Researcher: A binder for this PAS domain-containing protein faces a site where nonpolar side chains lie among polar backbone groups. How can it cover the first without burying the second unpaired?

The target sequence is: MSDSWTPGAVDALRQQHNLPFVRTDAQGKVVEFNDRFRLIYGWDDRLVGQTIGMILPESFRELHHAGFSRFKLTETSKLLDHPLELATICSNGAEIRSEHFIVAECSDSGGWSFAATLRPLEGPHAC

The starting minibinder, 63 residues long, is: SREIARYFAIAGWIVMAMGERASPEARRVKDEIMERMAKGPSSEEERREIMRLLKRFFELAQQ

A model of the two together, with the target as the first chain:
């Protein structure tokens, strides 16, 4: 379940029905999400086919803070044990700070898929 | 290995989120990162090149 690149990593996250879950193709286009994700973040099926960027901050500063400052290539194992904390955008435009636990999986045909479970933190929860 | 795969999953998430809003140069770097990830880097040298491109992407995305 904690492995990001092993076969079945996406399925392991999908089976966590109590957590918001979203999956993308190799180009970052949303291909599925679960009922929990819909409930908390408010997106409907129109999100399918849209970039995952729709649910992530528009500001490069926020994305840079959450990701870049924590990437120390010489200490990768410690970095990879932490969920990525980001403001996460609801369908109505509201933001919920959320932890993203992200995995990726390559199919037998060579196609990549990315997925995450999300855990809302402090902030507005009504979307 | 497992650590590298998780690193690329996290990096891929961020790069996909930032790429459409990035400068033309940053977007070219993003496209190269995604292409190399999609091919499945098989050597340590190939993985290190992806990490180099990620650092460049974040540098270009800074003000």
């Amino acid at each position: 379940m904690s492995d990001s690149w092993t076969p079945g990593a996406v399925d392991a996250l999908r089976q966590q029905h109590n957590l918001p879950f979203v999956r993308t193709d190799a180009q970052g286009k949303v291909v599925e999400f679960n009922d929990r994700f819909r409930l908390i973040y408010g997106w409907d099926d129109r999100l399918v086919g849209q970039t995952i960027g729709m649910i992530l901050p528009e500001s490069f500063r926020e994305l840079h803070h959450a990701g870049f400052s924590r990437f120390k290539l010489t200490e990768t194992s410690k970095l990879l044990d932490h969920p990525l904390e980001l403001a996460t955008i609801c369908s109505n435009g509201a933001e919920i700070r959320s932890e993203h636990f992200i995995v990726a999986e390559c199919s037998d045909s060579g196609g990549w898929s990315f997925a995450a479970t999300l855990r809302p933190l402090e902030g507005p929860h009504a979307c | 290995s497992r650590e590298i795969a998780r690193y690329f999953a996290i990096a891929g998430w961020i790069v996909m989120a930032m790429g459409e809003r990035a400068s033309p140069e940053a977007r070219r770097v993003k496209d190269e990162i995604m292409e190399r990830m999609a091919k499945g880097p098989s050597s340590e040298e190939e993985r290190r090149e992806i990490m180099r491109l990620l650092k460049r992407f974040f540098e270009l995305a800074q003000q």

Modeller: Its first helix lies across the target's strands and neighbouring helices, while the second and third add contacts alongside. All structures and binding changes here are computed predictions, not observations. Each design is made from, and compared with, the best so far, which we call the template.

Researcher: Take Ala17→Tyr + Pro41→Tyr. In the binder's first helix, Ala17 touches target Leu56, and the loop residue Pro41 rests on target Trp5. What happens?

Modeller: The modelled interface deteriorates. Tyr17 hydrogen-bonds to the backbone of target Leu56, Pro57 and Glu58, while Tyr41 trades target Trp5 for Trp112. Binder Phe8 also loses Trp5. The new bonds may not repay that disruption, but neither mutation can be blamed alone.

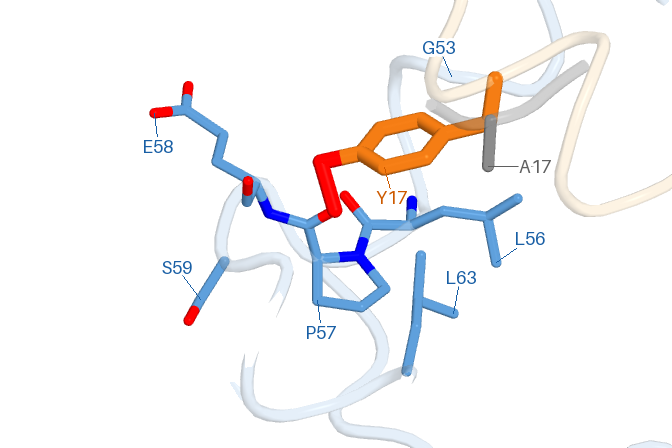
Ala17→Tyr near target Leu56, Pro57 and Glu58, with the old side chain gray, the new one orange and target residues blue. Dashes in these pictures mark polar contacts in a single prediction; a bond that most other predictions lack is treated as absent in the text.

Researcher: What about Ala61→Val, in the third helix, where alanine only grazes target Phe60?

Modeller: The modelled interface is essentially unchanged, so the template stays. Valine settles against Phe60, but binder Tyr7 loses target Leu80, perhaps an even trade.

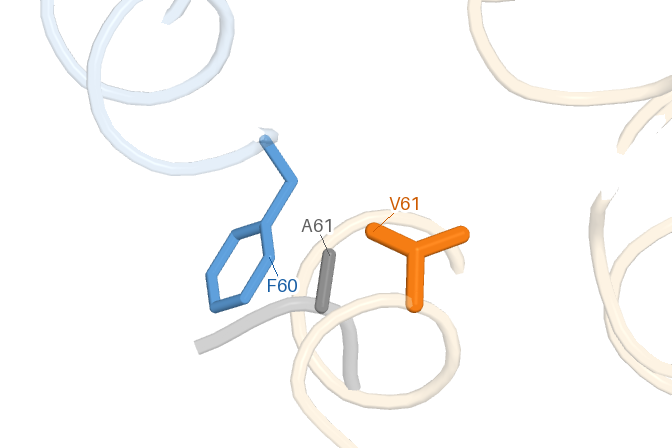
Ala61→Val beside target Phe60.

Researcher: In the same helix, Phe58 meets target His64, Phe68 and Phe71. How does Phe58→His fare?

Modeller: It leaves the modelled interface about level and is not adopted. Histidine gives up Phe71, keeps the other two and hydrogen-bonds to His64. A smaller, polar ring apparently serves about as well.

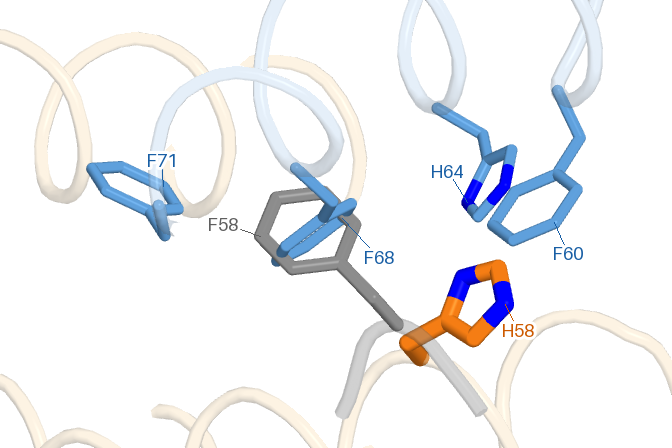
Phe58→His among target Phe60, His64, Phe68 and Phe71.

Researcher: Binder Trp13, in the first helix, sits among target Val22, Ile52, Ile102, Phe114, Ala115 and Ala116 and hydrogen-bonds to His100. And with Trp13→Tyr?

Modeller: The modelled interface holds steady, and the template keeps tryptophan. Tyrosine retains much of the packing and the bond to His100, suggesting that this pocket accepts either aromatic ring with its hydrogen-bonding group.

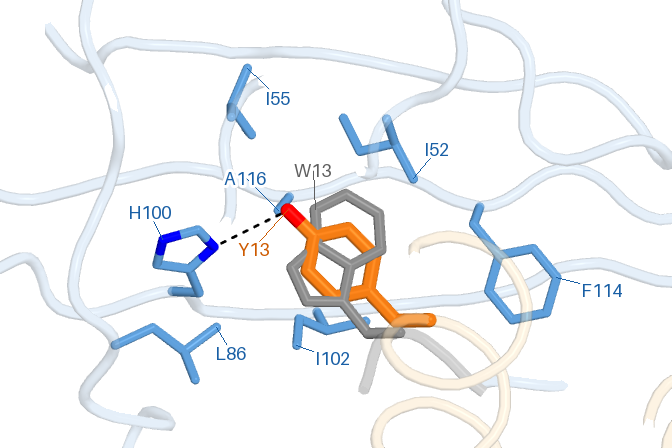
Trp13→Tyr among target Ile52, His100, Ile102, Phe114 and Ala116.

Researcher: Arg21, in the loop after that helix, touches target Phe60 and hydrogen-bonds to the backbone of Glu58. What does Arg21→Pro do?

Modeller: With proline, the modelled interface deteriorates. The new residue makes no lasting target contact. The cost could come from the lost interactions or from proline's restriction of the loop backbone.

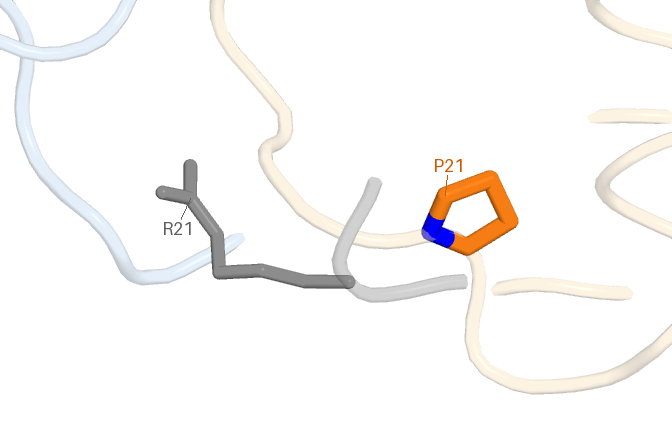
Arg21→Pro, with the old binder laid onto the new pose and no target residue near enough to draw.

Researcher: Met16, in the first helix, lies against target Gly28 and Phe114. What does Met16→Phe do?

Modeller: The modelled interface improves greatly, and this design becomes the template. Phenylalanine keeps both partners and adds target Ala26, Gln27 and Ile52. Glycine has no side chain, so a flat, rigid ring can probably lie close to the backbone there. Binder Phe8 also shifts from target Trp5 to Ala104, Trp112 and Phe114, which may contribute.

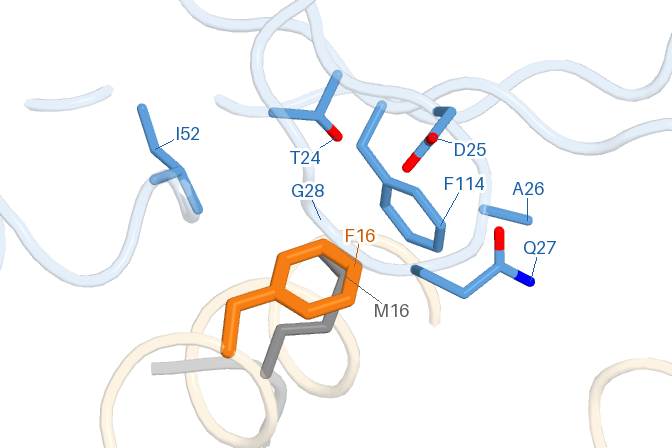
Met16→Phe beside target Ala26, Gln27, Gly28, Ile52 and Phe114.

Researcher: Consider Ala9→Arg + Met37→Phe. Ala9, in the first helix, faces target Ile102, Val103 and Ala104. Met37, in the second, touches target Trp5 and Trp112.

Modeller: Here the modelled interface deteriorates sharply. Arg9 forms a salt bridge with target Asp81 and hydrogen-bonds to the backbone of Leu80 and Ile102, but binder Arg6 loses its bonds to those same two residues. Phe37 keeps only Trp112. One arginine may be displacing the other, although the pairing leaves the cause open.

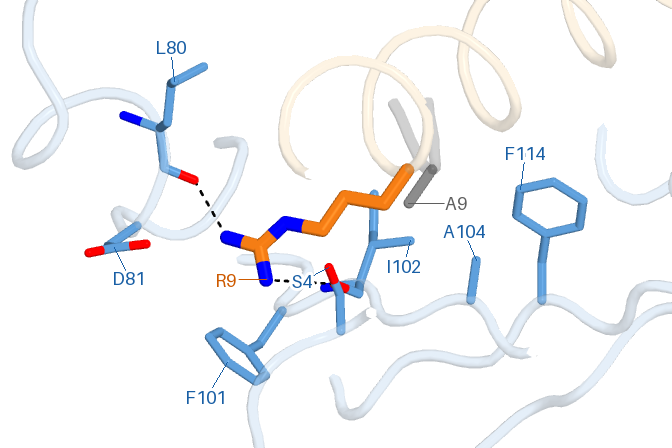
Ala9→Arg near target Leu80, Asp81, Phe101 and Ile102.

Researcher: And Ala9→Trp + Ala61→Met, replacing the alanine against that target strand and the one grazing target Phe60?

Modeller: The modelled interface deteriorates severely. The binder has no reliable placement, so new contacts cannot be assigned. Crowding at position 9 is plausible, since both large replacements there accompany large losses, but neither occurs alone.

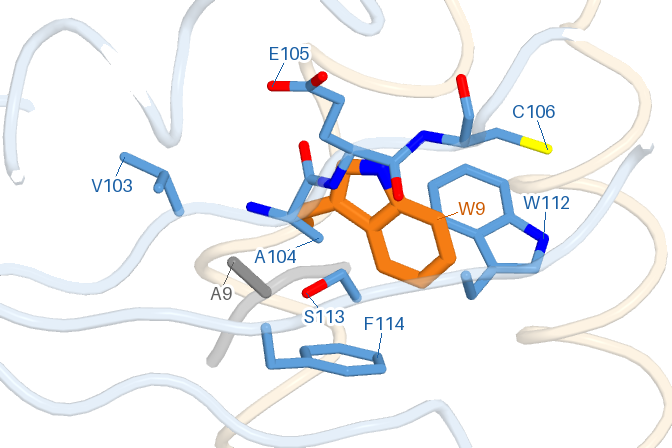
Ala9→Trp laid onto the earlier design's pose, near target Val103, Ala104, Trp112 and Phe114.

Researcher: How does Arg21→Pro behave in the Phe16 template, where the arginine touches target Glu58 and bonds to its backbone?

Modeller: Again the modelled interface deteriorates. Proline finds no stable partner, and binder Met37 loses target Trp5 and Trp112. That distant change would fit a constrained loop altering how the second helix sits.

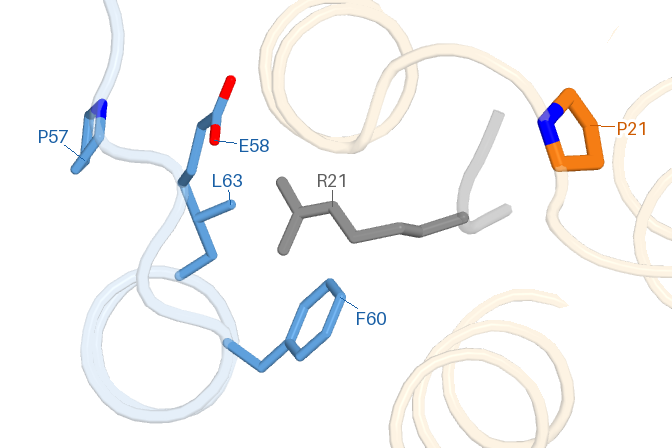
Arg21→Pro near target Pro57, Glu58, Phe60 and Leu63.

Researcher: Binder Ala17 now touches target Leu56 and Leu63. What follows from Ala17→Ser?

Modeller: Little changes in the modelled interface, and alanine stays. Serine keeps Leu56 but not Leu63. It is probably small enough to fit, though its hydroxyl gains no hydrogen bond to the target.

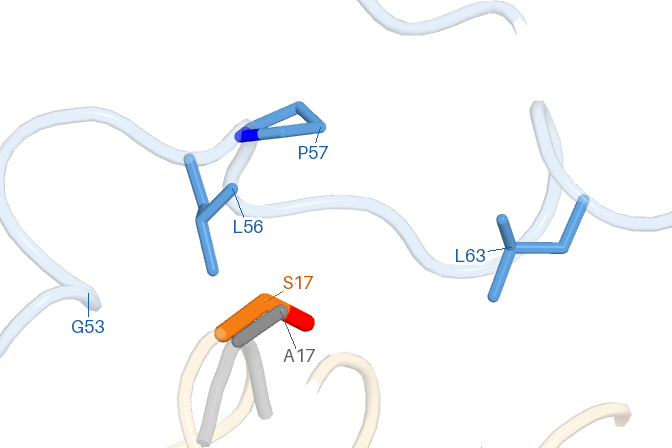
Ala17→Ser beside target Gly53, Leu56, Pro57 and Leu63.

Researcher: Take Arg2→Tyr + Ala61→Ile. Arg2, at the start of the first helix, only brushes target Ser4 and Asp81, as Ala61 does target Phe60.

Modeller: The modelled interface comes out about even, so neither is kept. Tyr2 hydrogen-bonds to Asp81, and Ile61 touches target His64 and bonds to it through its own backbone. Such peripheral bonds may merely replace bonds to water.

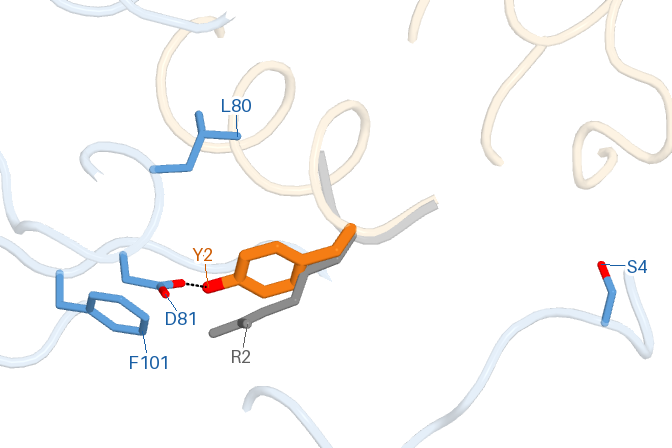
Arg2→Tyr near target Ser4, Leu80, Asp81 and Phe101.

Researcher: Ile14, in the first helix, scarcely reaches target Leu63 and Gly67. What about Ile14→Leu?

Modeller: There is no appreciable change in the modelled interface, and the template stands. Leucine makes the same faint contacts, so moving a branch on an equally sized side chain seems to matter little.

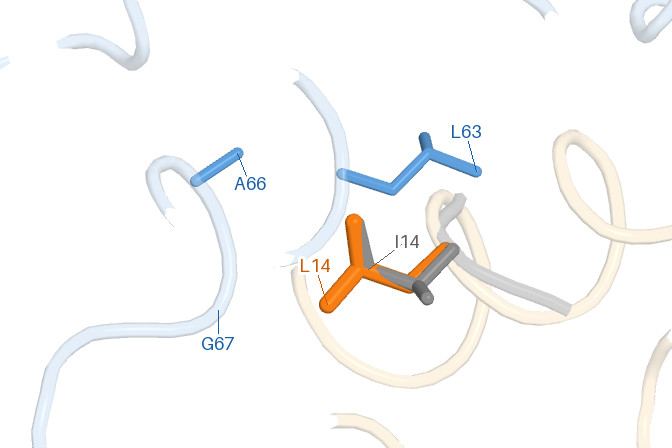
Ile14→Leu near target Leu63, Ala66 and Gly67.

Researcher: Binder Phe58 now rests on target Gly67, Phe68 and Phe71. How does Phe58→Met compare?

Modeller: The modelled interface deteriorates. Methionine retains only Phe71. Since histidine keeps Phe68 and is tolerated in the earlier template, a flat ring may suit this aromatic patch better than a flexible chain.

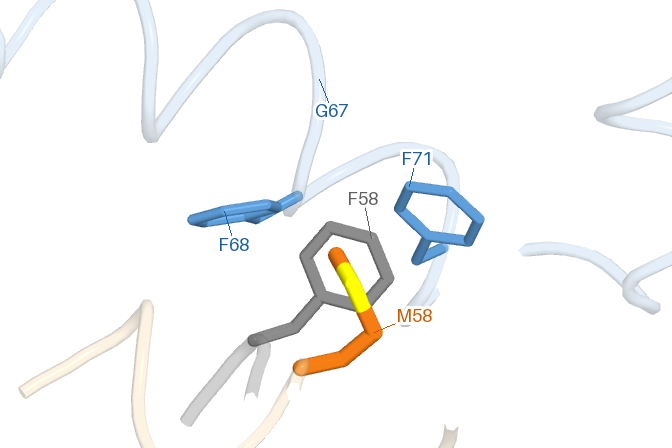
Phe58→Met beside target Gly67, Phe68 and Phe71.

Researcher: And Arg21→Met, replacing the loop arginine that bonds to the backbone of target Glu58?

Modeller: The modelled interface remains much the same, and arginine is retained. Methionine loses the hydrogen bond and hardly reaches Glu58. That bond therefore looks dispensable, which points to backbone restriction as proline's likelier problem.

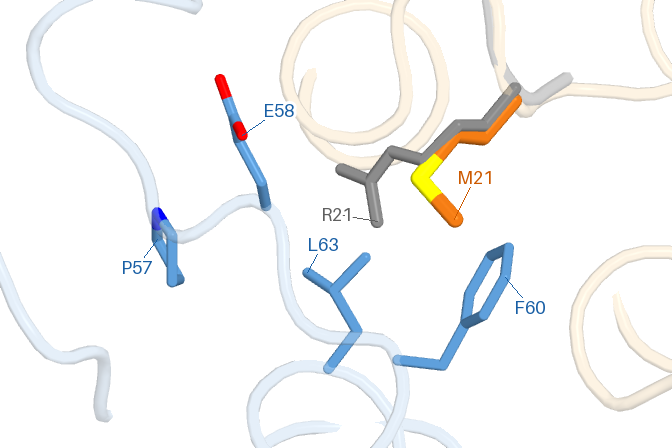
Arg21→Met near target Pro57, Glu58, Phe60 and Leu63.

Researcher: Its loop neighbour Ala22 has no persistent contact with the target. What does Ala22→Leu give?

Modeller: The modelled interface improves, and Leu22 joins the template. Leucine has no persistent target contact either. Elsewhere, binder Gln62 gains target Phe60, while binder Arg6 loses its bond to target Ile102. These contacts do not explain the gain.

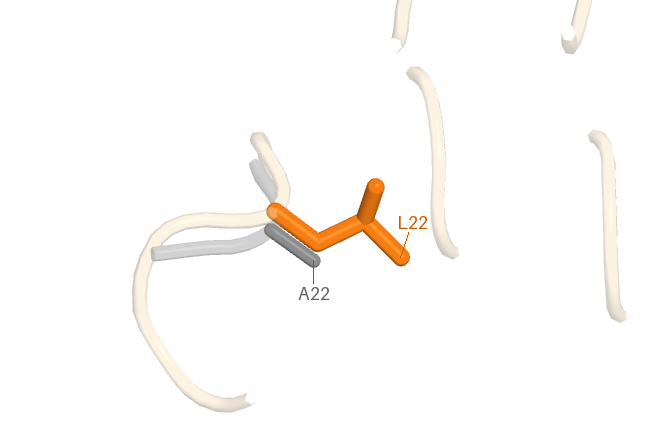
Ala22→Leu, with no target residue near enough to draw.

Researcher: Consider Ala5→Val + Ile14→Tyr, both in the first helix. Ala5 has no regular partner, and Ile14 now touches target Leu63.

Modeller: With this pair the modelled interface improves, and both enter the template. Val5 nestles against target Trp5, Ala104 and Trp112, while Tyr14 meets target Phe60. Binder Arg6 regains its bond to target Ile102. Covering more nonpolar surface probably helps, but the credit cannot be divided between the mutations.

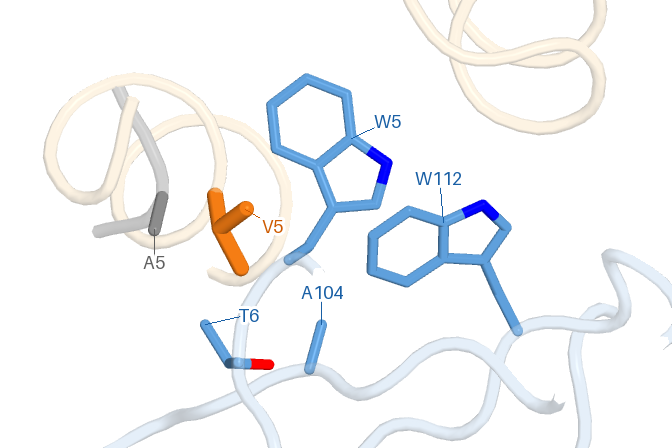
Ala5→Val among target Trp5, Thr6, Ala104 and Trp112.

Researcher: Glu3, early in the first helix, leans on target Leu80. What happens with Glu3→Pro?

Modeller: The modelled interface deteriorates steeply. Proline only skims target Ser77 and Leu80, and the binder shifts, its Ile4 losing target Trp5 and its Phe8 losing target Ala104 and Phe114. Proline is often tolerated in a helix's first turn, but here its ring may disturb how that turn meets the target.

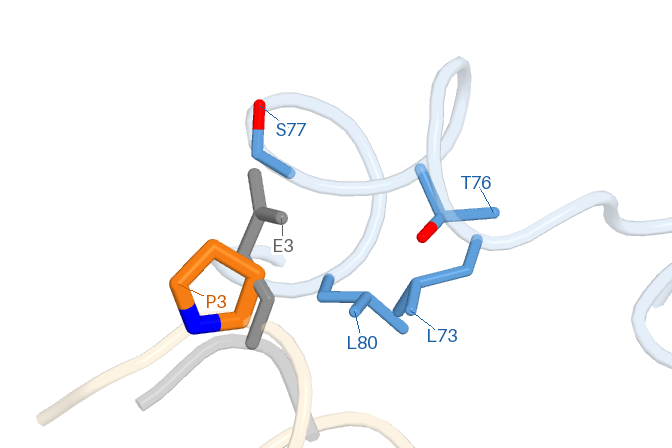
Glu3→Pro near target Leu73, Thr76, Ser77 and Leu80.

Researcher: What about Glu3→Lys + Arg6→Tyr? Both original residues touch target Leu80. Arg6 also meets target Phe101 and hydrogen-bonds to the backbone of Leu80 and Ile102.

Modeller: In this design the modelled interface deteriorates. Lys3 keeps Leu80. Tyr6 touches target Leu80 and Asp81 and bonds to the backbone of His82, but lacks arginine's original bonds. A hydroxyl probably cannot bridge backbone groups as a guanidinium can, though the charge reversal at position 3 may also matter.

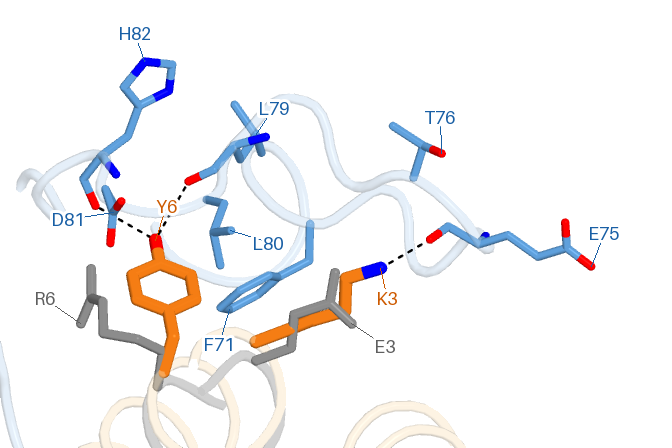
Glu3→Lys + Arg6→Tyr near target Leu79, Leu80, Asp81 and His82.

Researcher: Binder Phe16 lies against target Gln27, Gly28, Ile52 and Phe114. How does Phe16→Tyr fare?

Modeller: The modelled interface deteriorates drastically, so phenylalanine stays. No dependable binding arrangement emerges. The only addition is a hydroxyl, which suggests that the ring's tip has no spare room or no partner for a buried polar group.

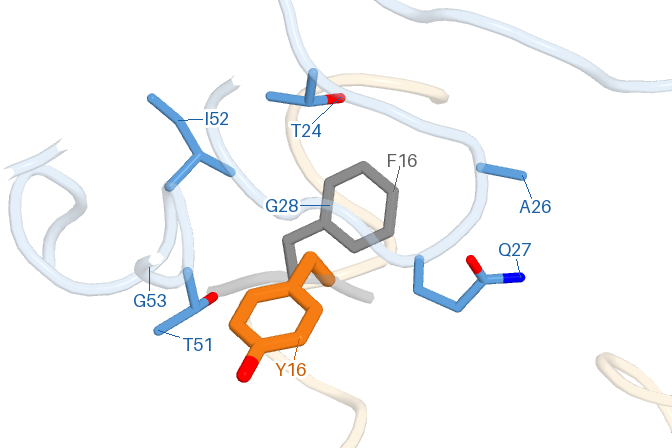
Phe16→Tyr laid onto the earlier design's pose, near target Thr24, Gln27, Gly28 and Ile52.

Researcher: Which design is best overall?

Modeller: The one carrying Ala5→Val + Ile14→Tyr + Met16→Phe + Ala22→Leu. Its modelled interface improves greatly on the start and is predicted with confidence.

Its sequence is: SREIVRYFAIAGWYVFAMGERLSPEARRVKDEIMERMAKGPSSEEERREIMRLLKRFFELAQQ

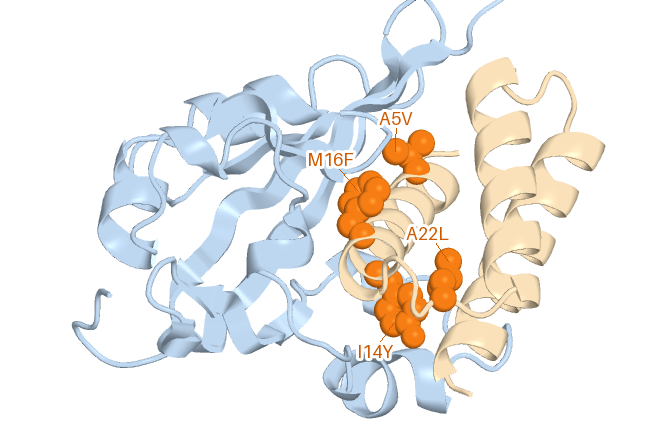
The whole final complex, with the target pale blue, the binder pale orange and side chains that differ from the start as orange spheres.

Researcher: So what does this target want from a binder?

Modeller: The predictions favor a first helix with a closely fitted, largely nonpolar face. The clearest preference is phenylalanine at binder position 16, against target Gly28, Ile52 and Phe114. Position 13 suits tryptophan or tyrosine, bonding to target His100, and position 58 on the third helix suits a ring against target Phe68. Leucine at 22 is favored for reasons the contacts do not reveal.

With less certainty, because the mutations come in pairs, the predictions favor valine at 5 beside the target's tryptophans, tyrosine at 14 against target Phe60, alanine at 9 against the strand, and arginine at 6 to satisfy the target's backbone. They argue against tyrosine at 16, methionine at 58, proline at 3 or 21, and probably bulk at 9. Extra hydrogen bonds alone do not promise stronger predicted binding, especially where they displace interactions the binder already makes.